Designing a minibinder against elongation factor P

The target is elongation factor P from Actinomycetota, possibly a single domain of it.

Target sequence: MIEKRSMQFLYRDGADYVFMDDETYDQRNLAPAALGAAAQYLVEQATALILLFGEEVIGVELPAAVELVITETEPGVQGDRVSGARKPATLETGLVVQVPLFIESGERVKVDTRSGDYLSRA

Starting binder sequence: GASPEQIRIELMILVRKLLVLLPVLERMRAAGGRVPRRSRRDAERAAERPRREIRERVAELGDPRAEARAEELERELAEVTR

Predicted complex (target, then binder):
């Protein structure tokens, strides 16, 4: 039987992601392997559903979109809407996404947690 | 070193990390004996690195408003970890 528990991501402990059960306050370390691609979308305070089979974590469910801060990208280029050109931007989690040229470092953006695509400014 | 703009972005992220932990620590304190002692200690320890990094970045920036906000956050953290 697969159970889902609502847990909050608190902080990193080395490579692990530490989640806390909101009901029991038990903390559980999840390795990056247990999170897979989901790890690239986690920010502190995020609530996720942890999928359990017995005592084993078998997966994590995230919201369809999350808001992340861009930590580094080339300076914005105003007015270049015709080309549809994009540039790489590094998010606070280390994920690199392609964004419109007008986006600047420090902006919050919405990202699709399934495709990894930029959706909009937040 | 890093530009002032880069420092401000880093501070925003670090401060959010502590702002997430602060209500967690408060809830743990309020829940008292229901919370394993190790769980509280580990969460408090997890705040140590972001606290240090904030102090370093605030000193590097030299902005009095950032300094005042960092001091206020430190007072709140000290209260919930008392």

All structures and changes in binding described here are computed predictions, not experimental observations.

The first mutant changes the binder from E to R at position 5, and the predicted outcome is essentially no change in affinity. The position lies in helix 1. Neither version can be placed reliably on the target, so there are no contacts to compare. The starting design remains the current lead.

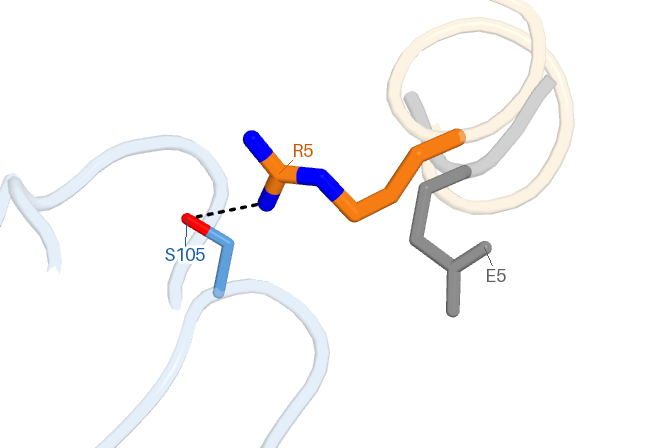
E to R at position 5 is shown with target S105, with the old side chain in gray, the new one in orange and the target residue in blue. The close-ups each come from a single predicted structure, whose polar contacts are dashed; the description keeps to bonds found in a majority of the models.

With three substitutions in helix 1, M to V at position 12, V to T at position 20 and V to L at position 24, the binder is predicted to outperform the current lead. It now takes up a defined position, with T20 against target Q45 and L24 against target Y25, while V12 makes no consistent contact. Threonine offers a hydroxyl to a polar neighbor, and leucine reaches farther than valine, but the gain cannot be assigned to any one change. All three are carried forward.

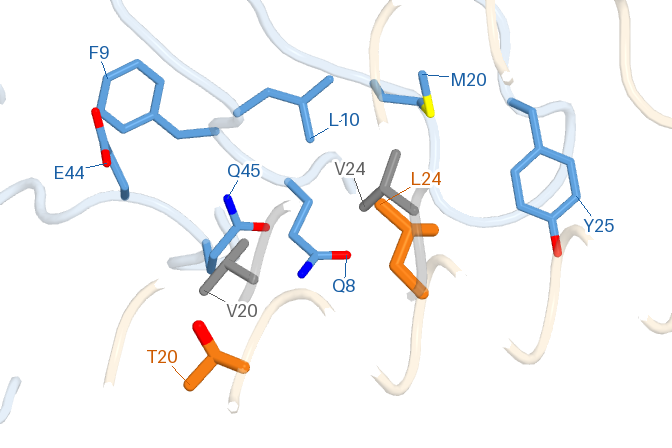
V to L at position 24 and V to T at position 20 are shown with target Q8, F9, L10, M20, Y25, E44 and Q45.

Introducing S to W at position 39 is expected to lower binding sharply. In the current lead, this helix 2 serine rests against target Y25 and hydrogen bonds to its backbone. With tryptophan, no reliable complex emerges. The large indole probably cannot fit where a small hydroxyl approaches the target's main chain, and serine is retained.

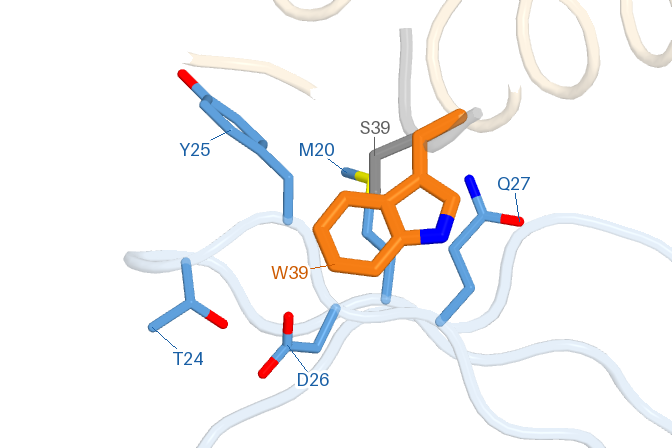
S to W at position 39 is shown with target M20, T24, Y25, D26 and Q27.

Carrying T to V at position 20, the binder is predicted to attach less firmly. T20 lies against target Q45, whereas the valine mutant has no well-defined placement. The two side chains are nearly the same shape and differ by a hydroxyl versus a methyl group, which suggests that polarity helps here in this sequence. Threonine stays.

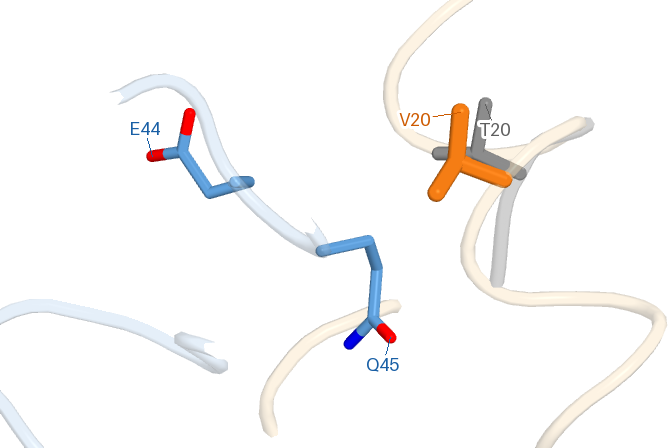
T to V at position 20 is shown with target E44 and Q45.

For S to I at position 39, the predicted outcome is a large loss of affinity. The binder again lacks a dependable docking position. Isoleucine is smaller than tryptophan, but it branches close to the backbone and cannot replace the serine's side-chain hydrogen bond to target Y25. Either feature could account for the loss, and the current lead is unchanged.

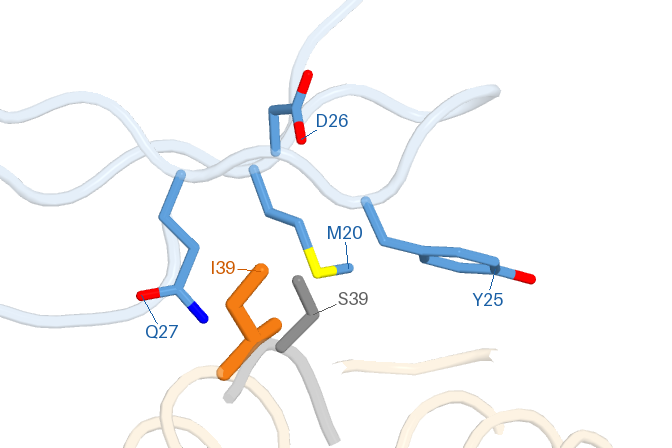
S to I at position 39 is shown with target M20, Y25, D26 and Q27.

With A to V at position 43, the modelled binder outperforms the current lead. Alanine at this helix 2 site only grazes target L10 and M20, while valine packs against that methionine, plausibly filling a small hydrophobic gap. Elsewhere, binder V12 meets target V69, binder P36 meets target Y25, and binder D42 hydrogen bonds to target Y11. Binder K17, D42 and A46 give up packing against target E44, Q27 and Y11, respectively. This mutant becomes the current lead.

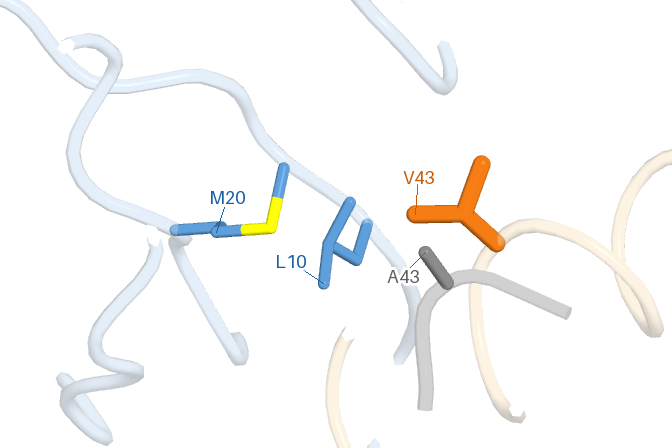
A to V at position 43 is shown with target L10 and M20.

Introducing V to M at position 12 is predicted to lower binding. Valine touches target V69, and the longer methionine reaches target G106 as well. Binder K17 and A46 regain their packing, but binder D42 loses a hydrogen bond to target Q27. That loss, or the cost of ordering a flexible side chain, may outweigh the added contact. Valine is kept.

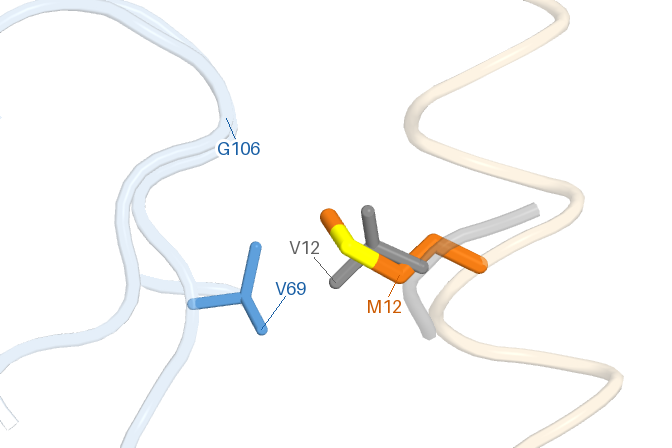
V to M at position 12 is shown with target V69 and G106.

Carrying P to H at position 50, the binder is expected to attach much more firmly. Proline makes no lasting contact with the target, whereas histidine lies against target E44 and hydrogen bonds to it. Binder K17 loses its salt bridge to the same glutamate. Histidine is a suitable donor for a carboxylate, and removing a proline, which lacks a backbone amide hydrogen, may also steady helix 2. The substitution joins the current lead.

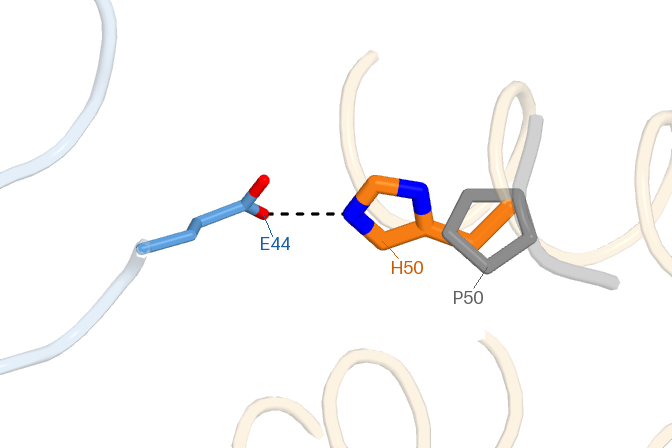
P to H at position 50 is shown with target E44.

For T to V at position 20, now in the presence of binder V43 and H50, the predicted outcome is a large loss of affinity. Valine sits against target Q45 just as threonine does. However, binder R38 loses its hydrogen bond to target Y11, and binder H50 no longer packs against target E44. The hydroxyl may influence how the whole binder is seated, and threonine is again retained.

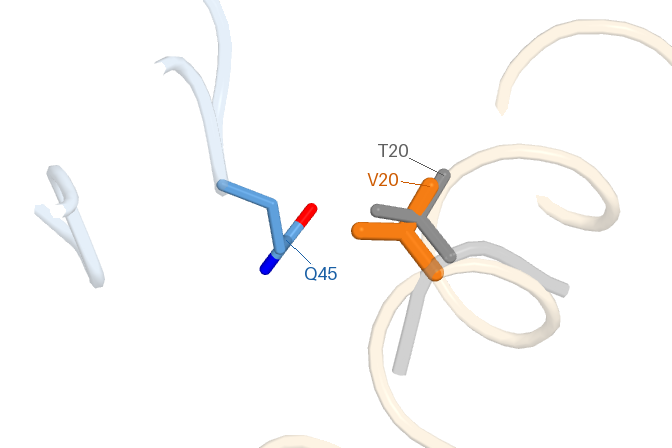
T to V at position 20 is shown with target Q45.

With V to Q at position 35, the binder is predicted to fall far short of the current lead. V35, in the loop between helices 1 and 2, leans on target Y25, and the glutamine mutant cannot be positioned with confidence. A compact nonpolar group probably suits the tyrosine ring better than a flexible amide does. The substitution is dropped.

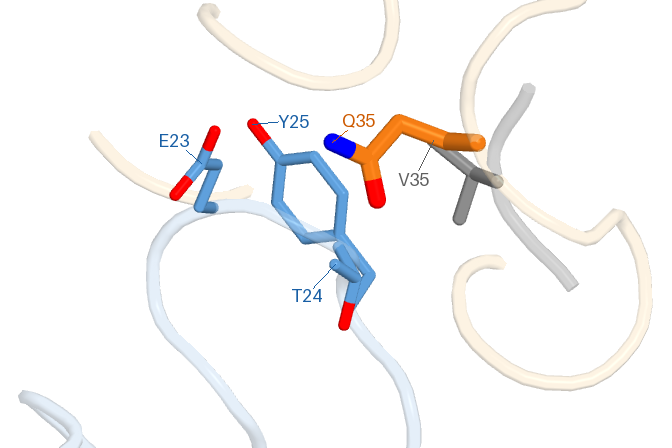
V to Q at position 35 is shown with target E23, T24 and Y25, with the mutant overlaid on the earlier design's pose.

Introducing R to M at position 16 is expected to lower binding greatly. This helix 1 arginine forms a salt bridge with target E92. Methionine is also long but carries no charge; it finds no stable partner, and the binder docks differently. The charge pair therefore appears to help fix the binder's orientation, and arginine stays.

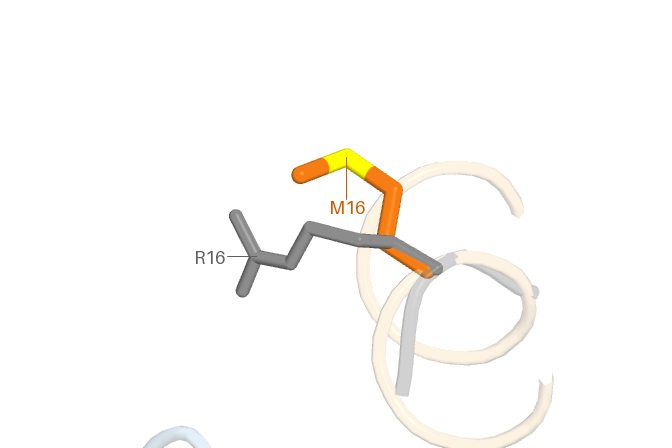
R to M at position 16 is shown with the earlier binder overlaid on the mutant's pose and no target residue near enough to draw.

Carrying V to M at position 12, T to V at position 20 and L to V at position 24, the binder is predicted to attach about as firmly as the current lead. Each position keeps its target partner and adds another: position 12 adds G106 to V69, position 20 adds E44 to Q45, and position 24 adds L10 to M20. Binder R16 gains contact with target V43 and a salt bridge to target E44, and binder L21 moves from target Q45 to L10. Against this, binder P36 loses its packing with target Y25, and binder R38 its hydrogen bond to target Y11.

The substitutions at positions 12 and 20 are each unfavorable alone, so the effects do not simply add. The shorter side chain at position 24 may let helix 1 settle in a way that accommodates them. With no clear gain, the current lead stands.

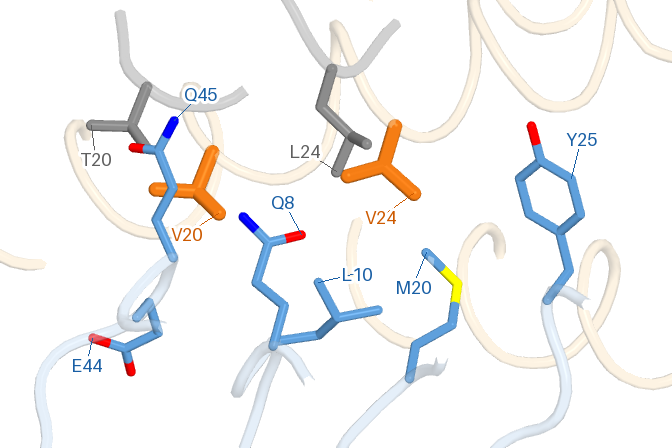
L to V at position 24 and T to V at position 20 are shown with target Q8, L10, M20, Y25, E44 and Q45.

For R to H at position 27, the predicted outcome is a large loss of affinity. This helix 1 arginine only brushes target Q8 and Y25, and histidine brushes Y25 alone. Farther away, binder R49 gains a salt bridge to target E44 while binder H50 loses its packing there. The faint local contacts do not explain so large an effect. Arginine is kept.

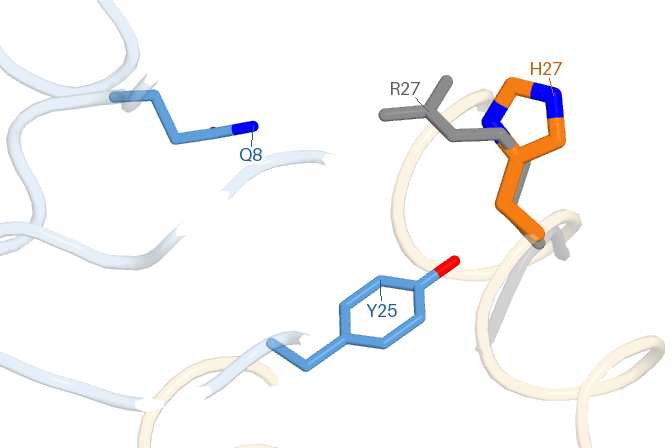
R to H at position 27 is shown with target Q8 and Y25.

With E to K at position 5, V to E at position 35 and P to W at position 36, the modelled binder underperforms the current lead by a wide margin. E5 scarcely reaches target S105, but loop residues V35 and P36 both rest on target Y25, and the mutant has no convincing bound arrangement. Placing a charge and a bulky ring in this loop is a plausible cause, although the three effects cannot be separated. None is carried forward.

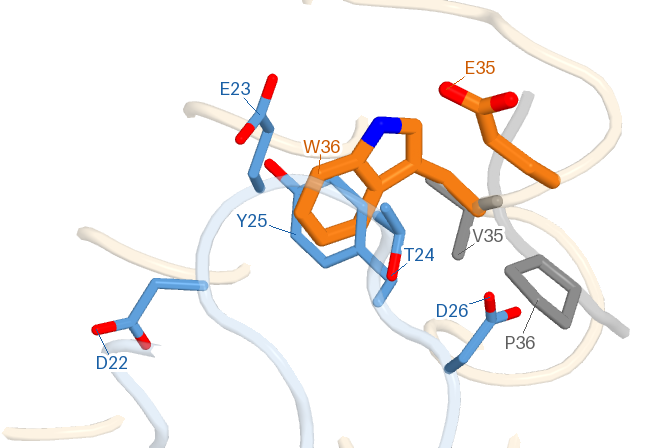
P to W at position 36 and V to E at position 35 are shown with target D22, E23, T24, Y25 and D26, with the mutant overlaid on the earlier design's pose.

Introducing S to H at position 39 is predicted to lower binding steeply. In the current lead, serine hydrogen bonds to target Q27 as well as to the Y25 backbone. Histidine lies against target D26 and Q27, with a backbone hydrogen bond to the latter, but lets go of Y25. Binder P36 also leaves that tyrosine, and binder R38 and D42 lose their hydrogen bonds to target Y11. New contacts from binder R16, K17 and A46 do not compensate. Polarity alone seems insufficient at this site, and serine stays.

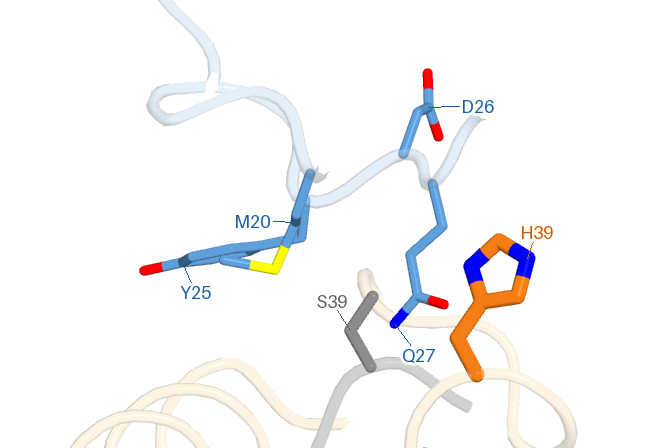
S to H at position 39 is shown with target M20, Y25, D26 and Q27.

Carrying A to W at position 31, the binder is expected to attach far less firmly. Alanine, near the end of helix 1, makes only glancing contact with target Y25, and the tryptophan mutant finds no reliable placement. A light contact need not mean there is space to fill: the indole may crowd the tyrosine or the binder's own loop. Alanine is retained.

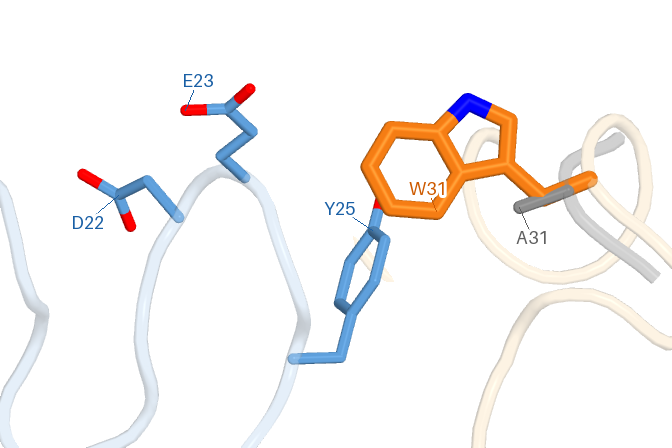
A to W at position 31 is shown with target D22, E23 and Y25, with the mutant overlaid on the earlier design's pose.

For K to E at position 17, the predicted outcome is a large loss of affinity. This helix 1 lysine just skims target E44 and Q45. Glutamate puts a negative charge close to target E44 and E92, and binder H50 loses both its hydrogen bond and its packing with E44. Repulsion from this acidic patch is the likely explanation, and lysine stays.

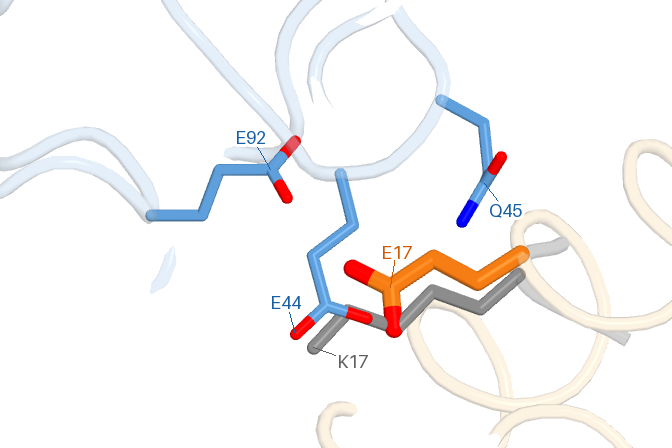
K to E at position 17 is shown with target E44, Q45 and E92.

With E to R at position 5, V to M at position 12 and T to V at position 20, the binder is predicted to perform far below the current lead. R5 remains peripheral, near target E104 and S105. Binder M12 touches target G106 in addition to V69, and binder V20 keeps the contact with target Q45. Helix 2, however, loses the R38 hydrogen bond to target Y11 and the packing of S39 and H50 against target Y25 and E44. This resembles the result for valine alone at position 20, though no single substitution can be blamed. All three are discarded.

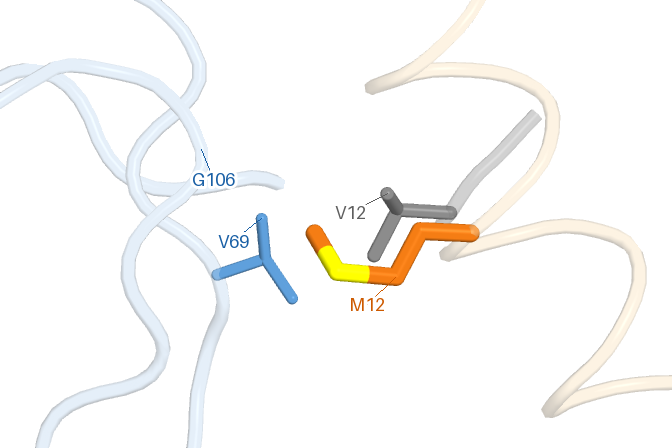
V to M at position 12 is shown with target V69 and G106.

Introducing S to A at position 39 is expected to lower binding severely. Without the hydroxyl, the hydrogen bonds to target Y25 and Q27 disappear, leaving only slight contact with those residues and target M20. Binder R38 and H50 lose hydrogen bonds to target Y11 and E44, and binder D42 loses packing against Y11, although binder K17 gains a salt bridge to E44. Since alanine adds no bulk, the hydroxyl itself appears to matter. Serine is kept.

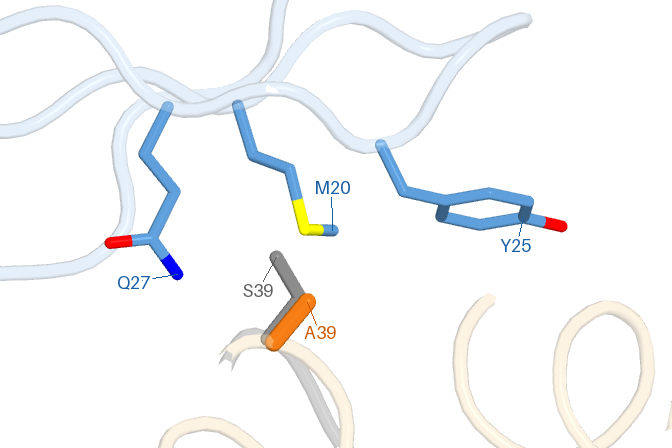
S to A at position 39 is shown with target M20, Y25 and Q27.

The best design overall combines M to V at position 12, V to T at position 20, V to L at position 24, A to V at position 43 and P to H at position 50. It is predicted to bind far better than the starting design, through a confidently modelled interface.

Final binder sequence: GASPEQIRIELVILVRKLLTLLPLLERMRAAGGRVPRRSRRDVERAAERHRREIRERVAELGDPRAEARAEELERELAEVTR

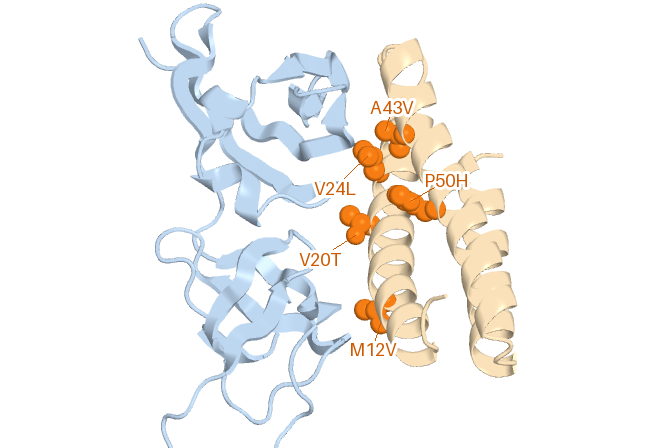
The whole final complex is shown with the target in pale blue, the binder in pale orange and the side chains that differ from the start as orange spheres.

The predictions favor a binder that fits closely around target Y25 and M20. Binder M28, V35 and P36 supply nonpolar contact to the tyrosine, while binder L24 and V43 cover the methionine. Position 39 appears to need a side chain that is both small and able to hydrogen bond, since serine far surpasses alanine, isoleucine, histidine and tryptophan. Beside it, binder R38 and D42 hydrogen bond to target Y11 and Q27.

At the acidic patch formed by target E44 and E92, the predictions favor positive charges and hydrogen bond donors: arginine at binder position 16, lysine at 17 and histidine at 50. Earlier in helix 1, the branched nonpolar residues V12 and I13 meet target V69, and I9 meets target T71, S105 and G106. Binder T20 and L21 lie against target Q45. Valine at position 12 and threonine at 20 are preferred when position 24 is leucine, although the original residues at all three sites do about as well together once binder V43 and H50 are present.

The changes to avoid, according to the predictions, are a negative charge at position 17, loss of the positive charge at 16, histidine in place of arginine at 27, a bulky ring at 31, a polar side chain at 35 and replacement of the serine at 39.